Mutating a minibinder against Csm2

The target is the bacterial CRISPR system Cms protein Csm2.

Target sequence: MLDKKHELYKCDSLNMNEINSWILEGPNLALINSVNNFGEYLSKDLKNVKVVKKRKERTQDESITTSQIRQIFAKMKSIEAKGGFLERKEGEVKENKNAKIEFLMLKPLMAYAKKRHDTVGMMRLVERLDWAIDAVISADDLSERQKRFKNFCKLFEAILAYHRAHGGK

Starting binder sequence: MIEPIPPPDIFDILKKVLSKMGDEDEERIVELLADGDRDEAVEALAKASDLSEEEARSIIEGFFKYLAEEFSQ

A model of the two together, with the target as the first chain:
């Protein structure tokens, strides 16, 4: 059931390769344009989706609102405010293991938000953020993971900014 | 007047347990939680830690209760 609905509203913007490029290398003009298009998809394109229920055509709002993802965004900002995956301890820079776990725990939080809000927009947003989290965690060392975390924060912020720019709530 | 003892933060308990295991087990358990596979998550948590299956179940079920409360407000 969900697979057929997701196939009908496939999103080609901000695909897995573009997410990986953003996380690994940071934004560039082409990637910013992809995020812009994705923001429009999450707001305008999904606002008035036509479906057939009980042999009748109806309109459904499959877009996102920022309130639907606010808890996940707030937790990300909390991790960022604490210095991300790094902490300074006795003049040394070391891994903040708690921050890594809190970052990983964004995945079940997003899965719950997706289930609770059950829209194409939430599914596609969570899909991209899951890809991005995987790209951060797969880093070979702490310094690289921290760089990728900073890029993750920029990505999430950019998605929400463009969602709002296209009239999202 | 006796103030109630605050309940343990299930999120902090789960973080502490996960912090003691290897990255592969940690990441697998997080994915099981994200998929909502409670019984599989209980089994994986118990196998990767010193917890009994009963203790692991209590933590996993508490975590999903925490999620329900977190998103109700």

Every structure and outcome here is a computed prediction, with no measurement of affinity behind it.

Trial 1. We begin with two mutations in the binder, M21Y and A34V. Met21 sits in a loop and only grazes the target's Lys97, while Ala34, in helix 2, rests against the target's Lys107 and Pro108. The variant ranks far lower than the start, and the model cannot place it on the target with confidence. Valine may be too bulky where alanine fits closely, or the loop may not accept tyrosine. We cannot tell which, and we keep neither.

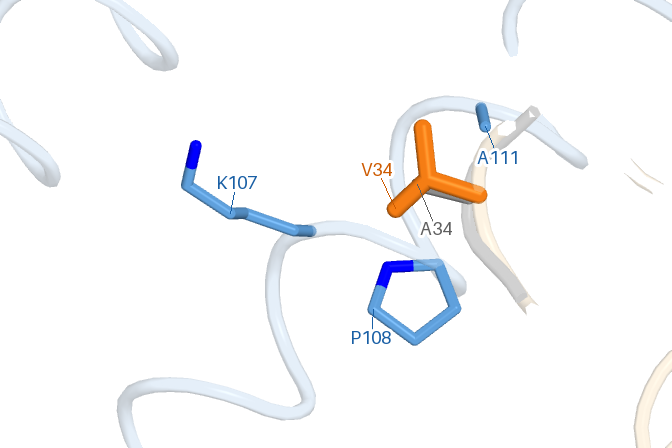
A34V beside the target's Lys107, Pro108 and Ala111, with the old side chain in gray, the new one in orange and the target's residues in blue. Each close-up shows one of several predicted models, with close polar atoms joined by dashes; the discussion ignores those that don't recur across predictions.

Trial 2. D23E lengthens an acidic side chain in the binder's helix 2, where Asp23 forms salt bridges with the target's Lys97 and Lys100. This design ranks worse than the start. Glu23 holds only Lys100, and the binder's Glu26 also loses its bridge to Lys97. The extra methylene probably shifts the charge away from a spot that serves both lysines. The starting design stays.

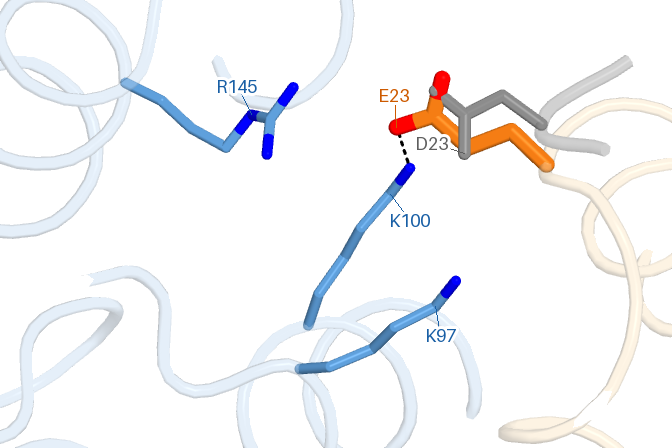
D23E with the target's Lys97, Lys100 and Arg145.

Trial 3. Next comes E26W, also in helix 2. The binder's Glu26 pairs with the target's Lys97 and lies against Leu104. The mutant ranks higher and becomes the best design so far. Trp26 spreads across the target's Lys100, Ile101 and Leu104, while the binder's Asp23 loses its salt bridges. Covering this largely nonpolar patch, which includes the hydrocarbon stem of a lysine, seems to be worth more than the charge pairs given up.

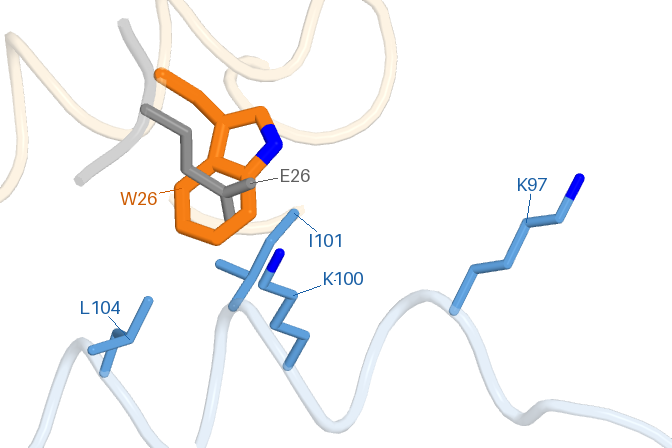
E26W among the target's Lys97, Lys100, Ile101 and Leu104.

Trial 4. With Trp26 in place, F11N and L14V change the binder's helix 1. Phe11 leans on the target's Lys75 and Met105, and Leu14 just brushes Met105. By the model, this variant is far less likely to bind, and it has no reliable placement. Trading an aromatic ring for a small amide plausibly strips nonpolar cover from Met105, but the smaller valine could also loosen the binder's own packing. Both mutations are dropped.

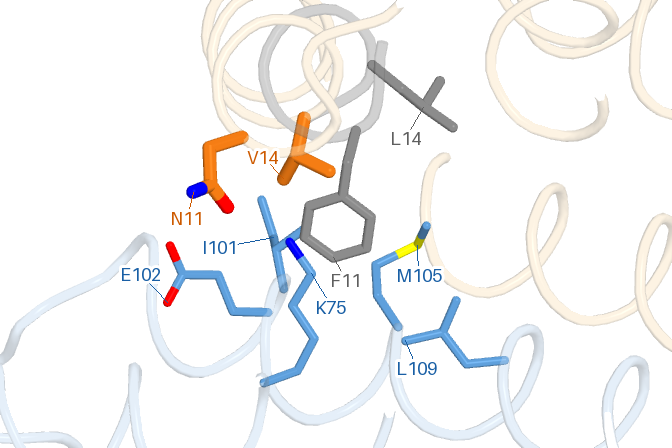
F11N and L14V, laid onto the earlier design's pose, near the target's Lys75, Ile101, Glu102, Met105 and Leu109.

Trial 5. Now we pair F63M with Q73N. The binder's Phe63, in helix 4, sits against the target's Met105 and Pro108, and its terminal Gln73 donates or accepts a hydrogen bond with the target's Arg70. The ranking falls far below the best design so far, with no trustworthy model of the complex. A flexible methionine may be a poor substitute for a flat ring, though the shorter residue at 73 could share the blame. Neither is kept.

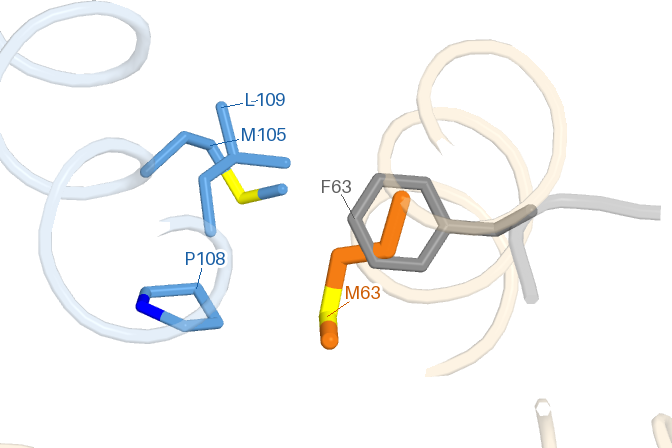
F63M next to the target's Met105, Pro108 and Leu109.

Trial 6. F11Y adds a hydroxyl to the binder ring that lies against the target's Lys75 and Met105. It ranks better, so the best design so far now carries Tyr11 and Trp26. Tyrosine touches the same residues as phenylalanine, and the binder's Asp23 regains its salt bridge to the target's Lys100. A ring with a polar tip may suit a site between a methionine and a lysine, although no new hydrogen bond appears to explain the gain.

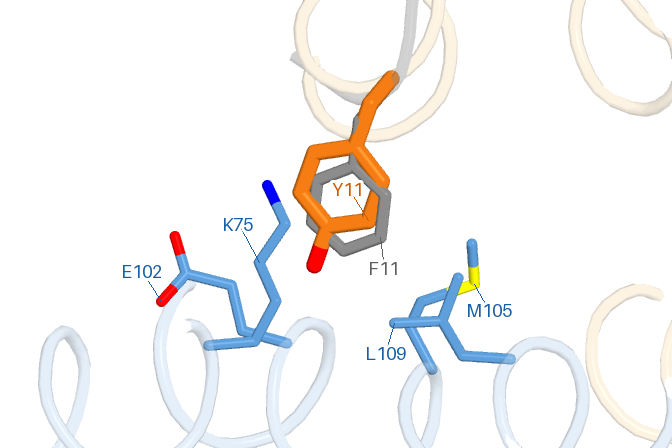
F11Y with the target's Lys75, Glu102, Met105 and Leu109.

Trial 7. F63H, on its own, replaces the binder's phenyl ring at the target's Met105 and Pro108 with an imidazole. The result ranks far worse, and the model finds no convincing way to dock it. Histidine is aromatic but smaller and more polar, so this site appears to need a large hydrophobic face as well as flatness. Phe63 stays.

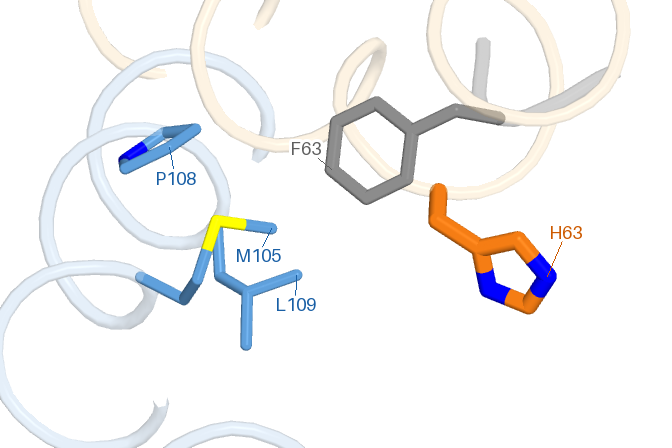
F63H, laid onto the earlier design's pose, by the target's Met105, Pro108 and Leu109.

Trial 8. We return to D23E, now alongside Tyr11 and Trp26, where the binder's Asp23 bridges only to the target's Lys100. This time the ranking is about the same. Glu23 keeps that bridge and also lies along the lysine. The bridge to Lys97 is already gone, which may be why the longer side chain costs little here. With nothing gained, we keep Asp23.

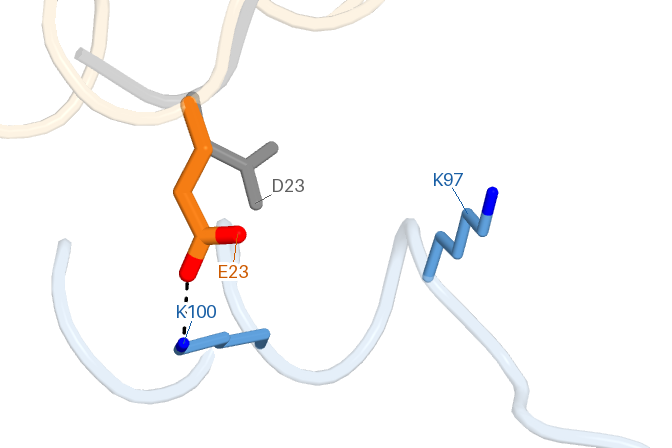
D23E near the target's Lys97 and Lys100.

Trial 9. M21R puts a positive charge into the binder's loop, where Met21 makes only glancing contact with the target's Lys97. The model rates this design far less likely to bind and cannot settle on a position for it. So slight a contact does not explain so large a drop. Methionine may support the binder's own fold, or arginine may be repelled by nearby target lysines. The first idea would also fit trial 1. Met21 remains.

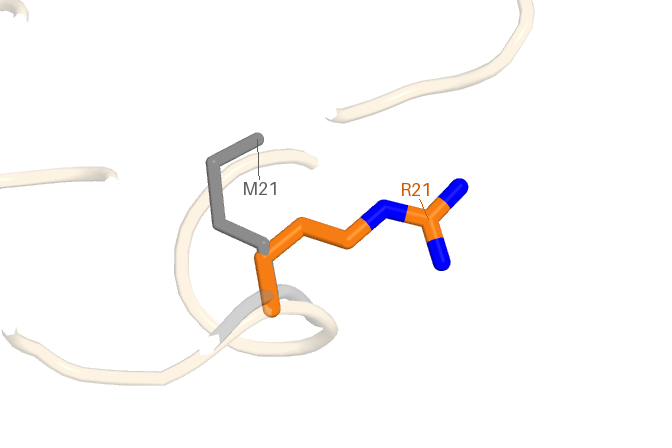
M21R laid onto the earlier design's pose, with no target residue close enough to be drawn.

Trial 10. W26I arrives together with E40D. The binder's Trp26 covers the target's Lys100, Ile101 and Leu104, whereas Glu40, in helix 3, has no lasting contact with the target. The pair ranks higher, and both join Tyr11 in the best design so far. Ile26 touches only Ile101, the binder's Lys15 regains contact with that same residue, and Asp40 stays off the interface. A compact hydrophobic side chain may let its neighbors fit better, but we cannot separate that from an indirect effect of Asp40.

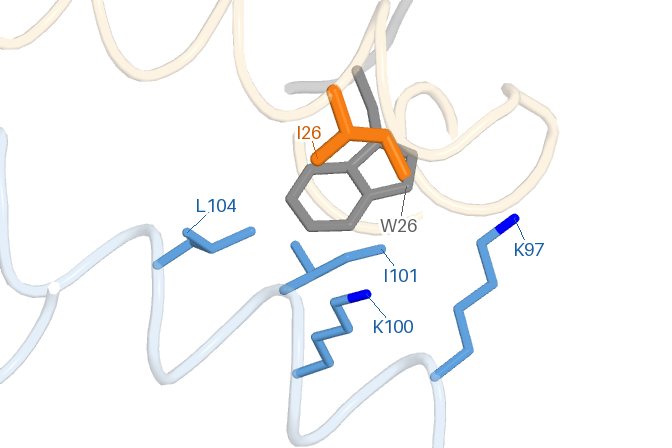
W26I with the target's Lys97, Lys100, Ile101 and Leu104.

Trial 11. Here D23E is combined with E27I, both in the binder's helix 2. Asp23 pairs with the target's Lys100 and sits near the like-charged Glu95, while Glu27 rests on Leu104. The ranking hardly moves. Glu23 reaches the target's Arg145 as well as Lys100 but is still close to Glu95, and Ile27 takes over the contact with Leu104. Perhaps glutamate's hydrocarbon stem already gives that leucine enough cover. Neither mutation is carried forward.

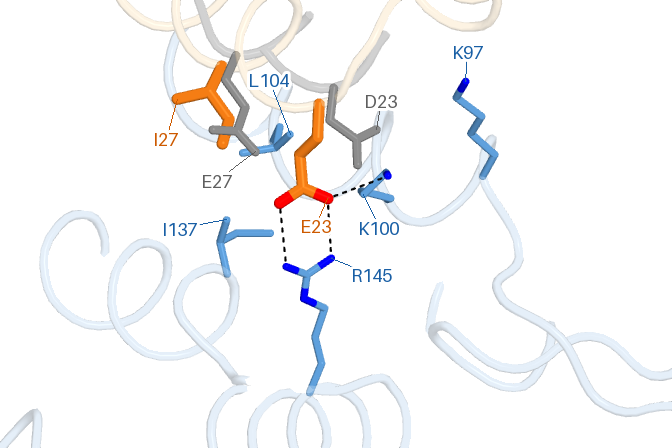
D23E and E27I among the target's Lys97, Lys100, Leu104, Ile137 and Arg145.

Trial 12. This trial joins D23E to F71M. The binder's Asp23 again lies by the target's Lys100 and Glu95. Its Phe71, in helix 4, nestles among the target's Gln71, Ile72, Leu109, Tyr112 and Ala113, with a backbone hydrogen bond to Arg116. The variant ranks lower and is set aside. Glu23 keeps the same partners, but Met71 retains only Tyr112 and Ala113, and the binder's Glu70 loses its backbone hydrogen bond to the target's Gln71. A looser helix end may contribute, though neither mutation can be singled out.

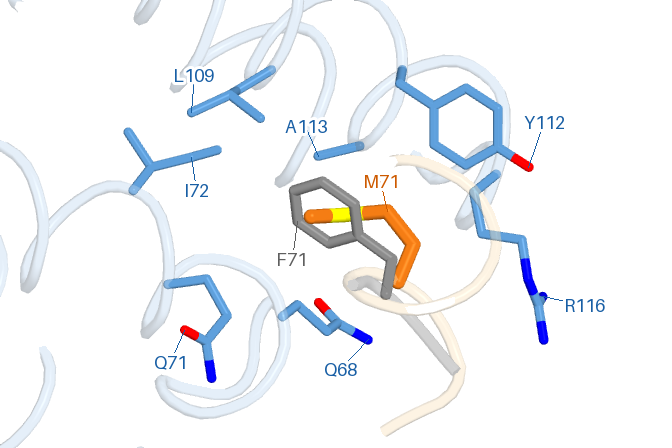
F71M with the target's Gln68, Gln71, Ile72, Leu109, Tyr112, Ala113 and Arg116.

Trial 13. L18I swaps one isomer for another in the binder's helix 1, where Leu18 meets the target's Ile101. It ranks worse. Ile18 still touches Ile101, and the binder's Tyr66 even gains a hydrogen bond to the target's Lys75, so the contacts do not account for the loss. Branching closer to the backbone may suit the helix or the local packing less well. We stay with leucine.

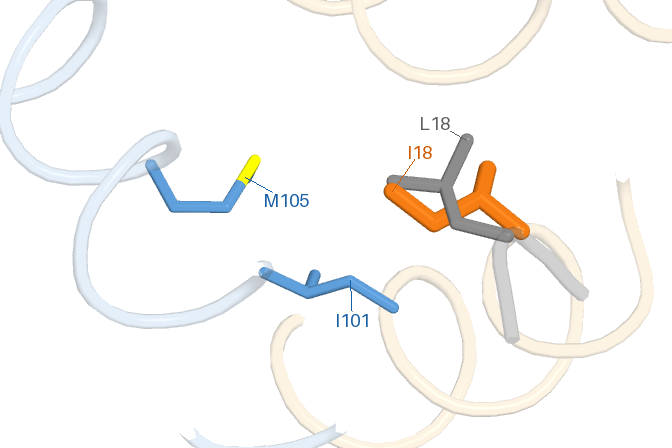
L18I beside the target's Ile101 and Met105.

Trial 14. Now F71M is made alone, removing the binder ring that spans the target from Gln71 and Ile72 to Leu109, Tyr112 and Ala113. The design ranks about level with the best design so far. Met71 again touches only Tyr112 and Ala113, so those contacts may be enough. The drop in trial 12 therefore seems to involve D23E or the combination. Phe71 is retained.

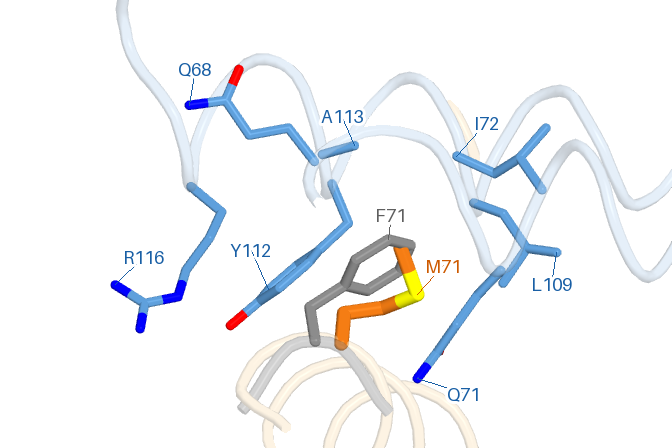
F71M near the target's Gln68, Gln71, Ile72, Leu109, Tyr112, Ala113 and Arg116.

Trial 15. S19A removes a hydroxyl from the binder's helix 1, at a residue whose backbone forms a hydrogen bond with the target's Lys97. The ranking is essentially unchanged. Ala19 makes the same backbone bond, which suggests that the serine side chain contributes little. The mutation is not adopted.

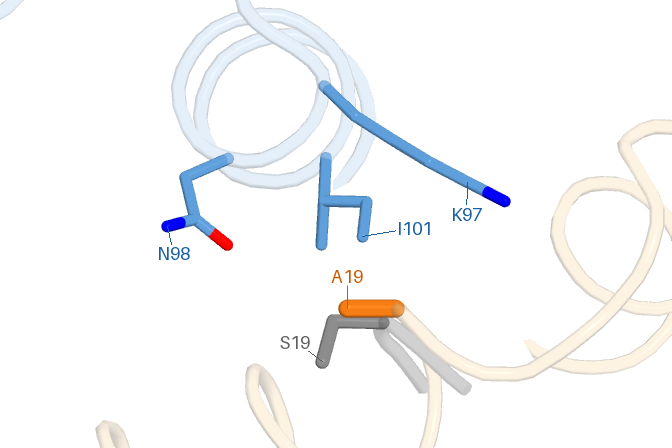
S19A with the target's Lys97, Asn98 and Ile101.

Trial 16. L18Y places a large aromatic side chain where the binder's Leu18 contacts the target's Ile101. The mutant ranks far lower. Tyr18 reaches Lys97 and Lys100 as well as Ile101, but the binder's Ser19 and Met21 lose their backbone hydrogen bonds to Lys97, and its Lys15 slips off Ile101. The ring probably pushes this end of the helix out of place. Together with L18I, this points to a site that favors leucine's particular shape, so Leu18 stays.

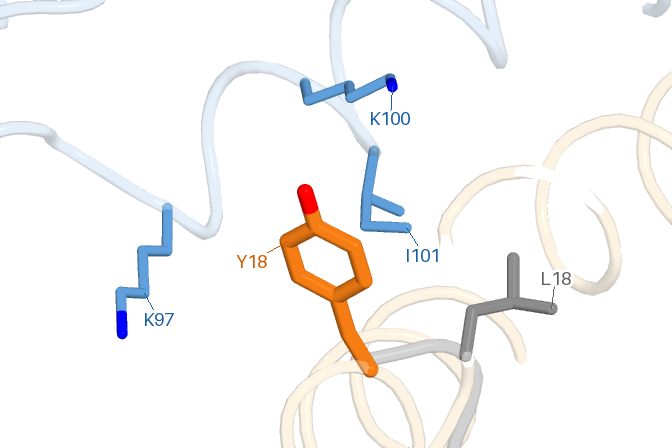
L18Y by the target's Lys97, Lys100 and Ile101, with the old binder laid onto the new pose.

Trial 17. S19I puts a branched hydrophobic side chain on the binder residue whose backbone holds the target's Lys97. By the model, it is about as likely to bind as the best design so far. Ile19 keeps the backbone bond and settles against Lys97, Asn98 and Ile101, while the binder's Lys15 loses touch with Ile101. The gain and loss may cancel, and as with alanine, the backbone seems to be what matters. We keep Ser19.

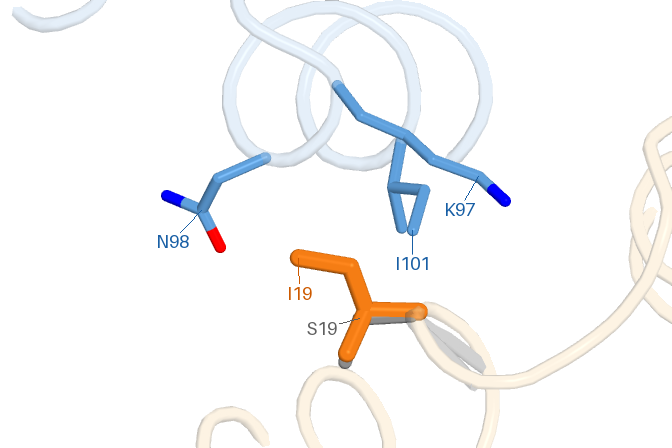
S19I among the target's Lys97, Asn98 and Ile101.

Trial 18. F63R brings a long, charged side chain to the spot where the binder's Phe63 covers the target's Met105 and Pro108. It ranks far worse and is discarded. Arg63 finds no stable partner on the target, and farther along helix 4, the binder's Glu70 and Phe71 lose their backbone hydrogen bonds. As with the other replacements here, the likely problem is the loss of a broad hydrophobic ring against a nonpolar surface.

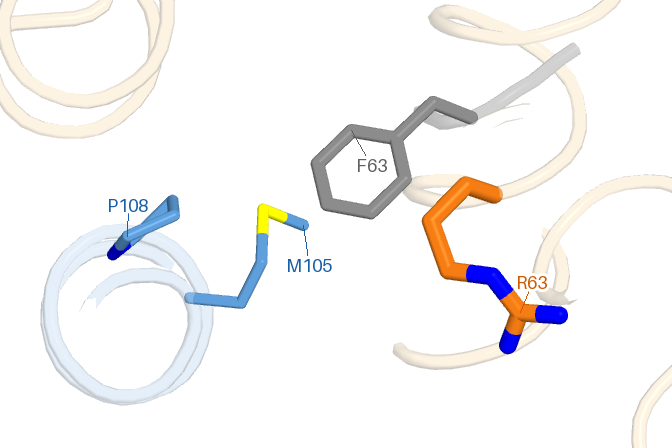
F63R with the target's Met105 and Pro108.

The overall best design comes from trial 10 and differs from the start by F11Y, E26I and E40D. It ranks far higher than the starting binder, and its interface is predicted with confidence.

Final binder sequence: MIEPIPPPDIYDILKKVLSKMGDEDIERIVELLADGDRDDAVEALAKASDLSEEEARSIIEGFFKYLAEEFSQ

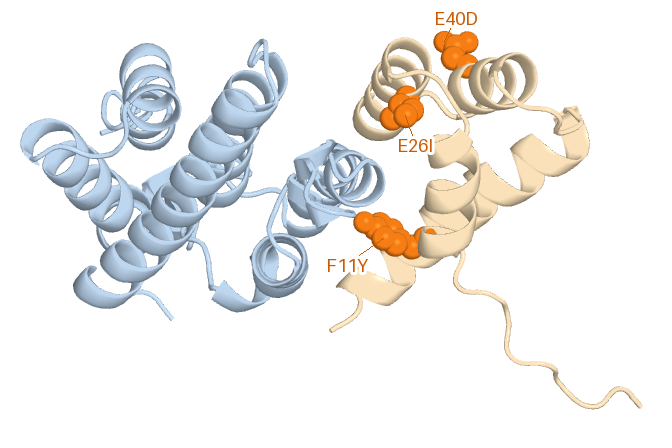
The whole final complex, with the target in pale blue, the binder in pale orange and the side chains that differ from the start as orange spheres.

So what does Csm2 want from a binder? The predictions favor close nonpolar packing along the target helix bearing Ile101, Leu104, Met105, Pro108, Leu109 and Tyr112. On the binder, they favor phenylalanine at 63 over Met105 and Pro108, an aromatic ring at 11, preferably tyrosine, and leucine at 18 against Ile101. Position 26 does better hydrophobic than acidic, with isoleucine ranking highest in the company of Asp40. Val30, Leu33, Ala34 and Leu67 complete the modelled surface, though none is tested alone.

Around that center, the binder's Lys15 and Asp23 pair with the target's Glu102 and Lys100, and the backbone at binder positions 19 and 21 holds Lys97. There is some freedom at 19, and apparently at 27. Position 71 accepts methionine as a lone change, while lengthening Asp23 never improves the ranking.

The predictions argue against polar or charged side chains at 63, a bulkier or differently branched residue at 18, and replacing Met21, however little it touches the target. Above all, they favor side chains that fit without displacing their neighbors, since extra contacts alone do not make a design rank higher.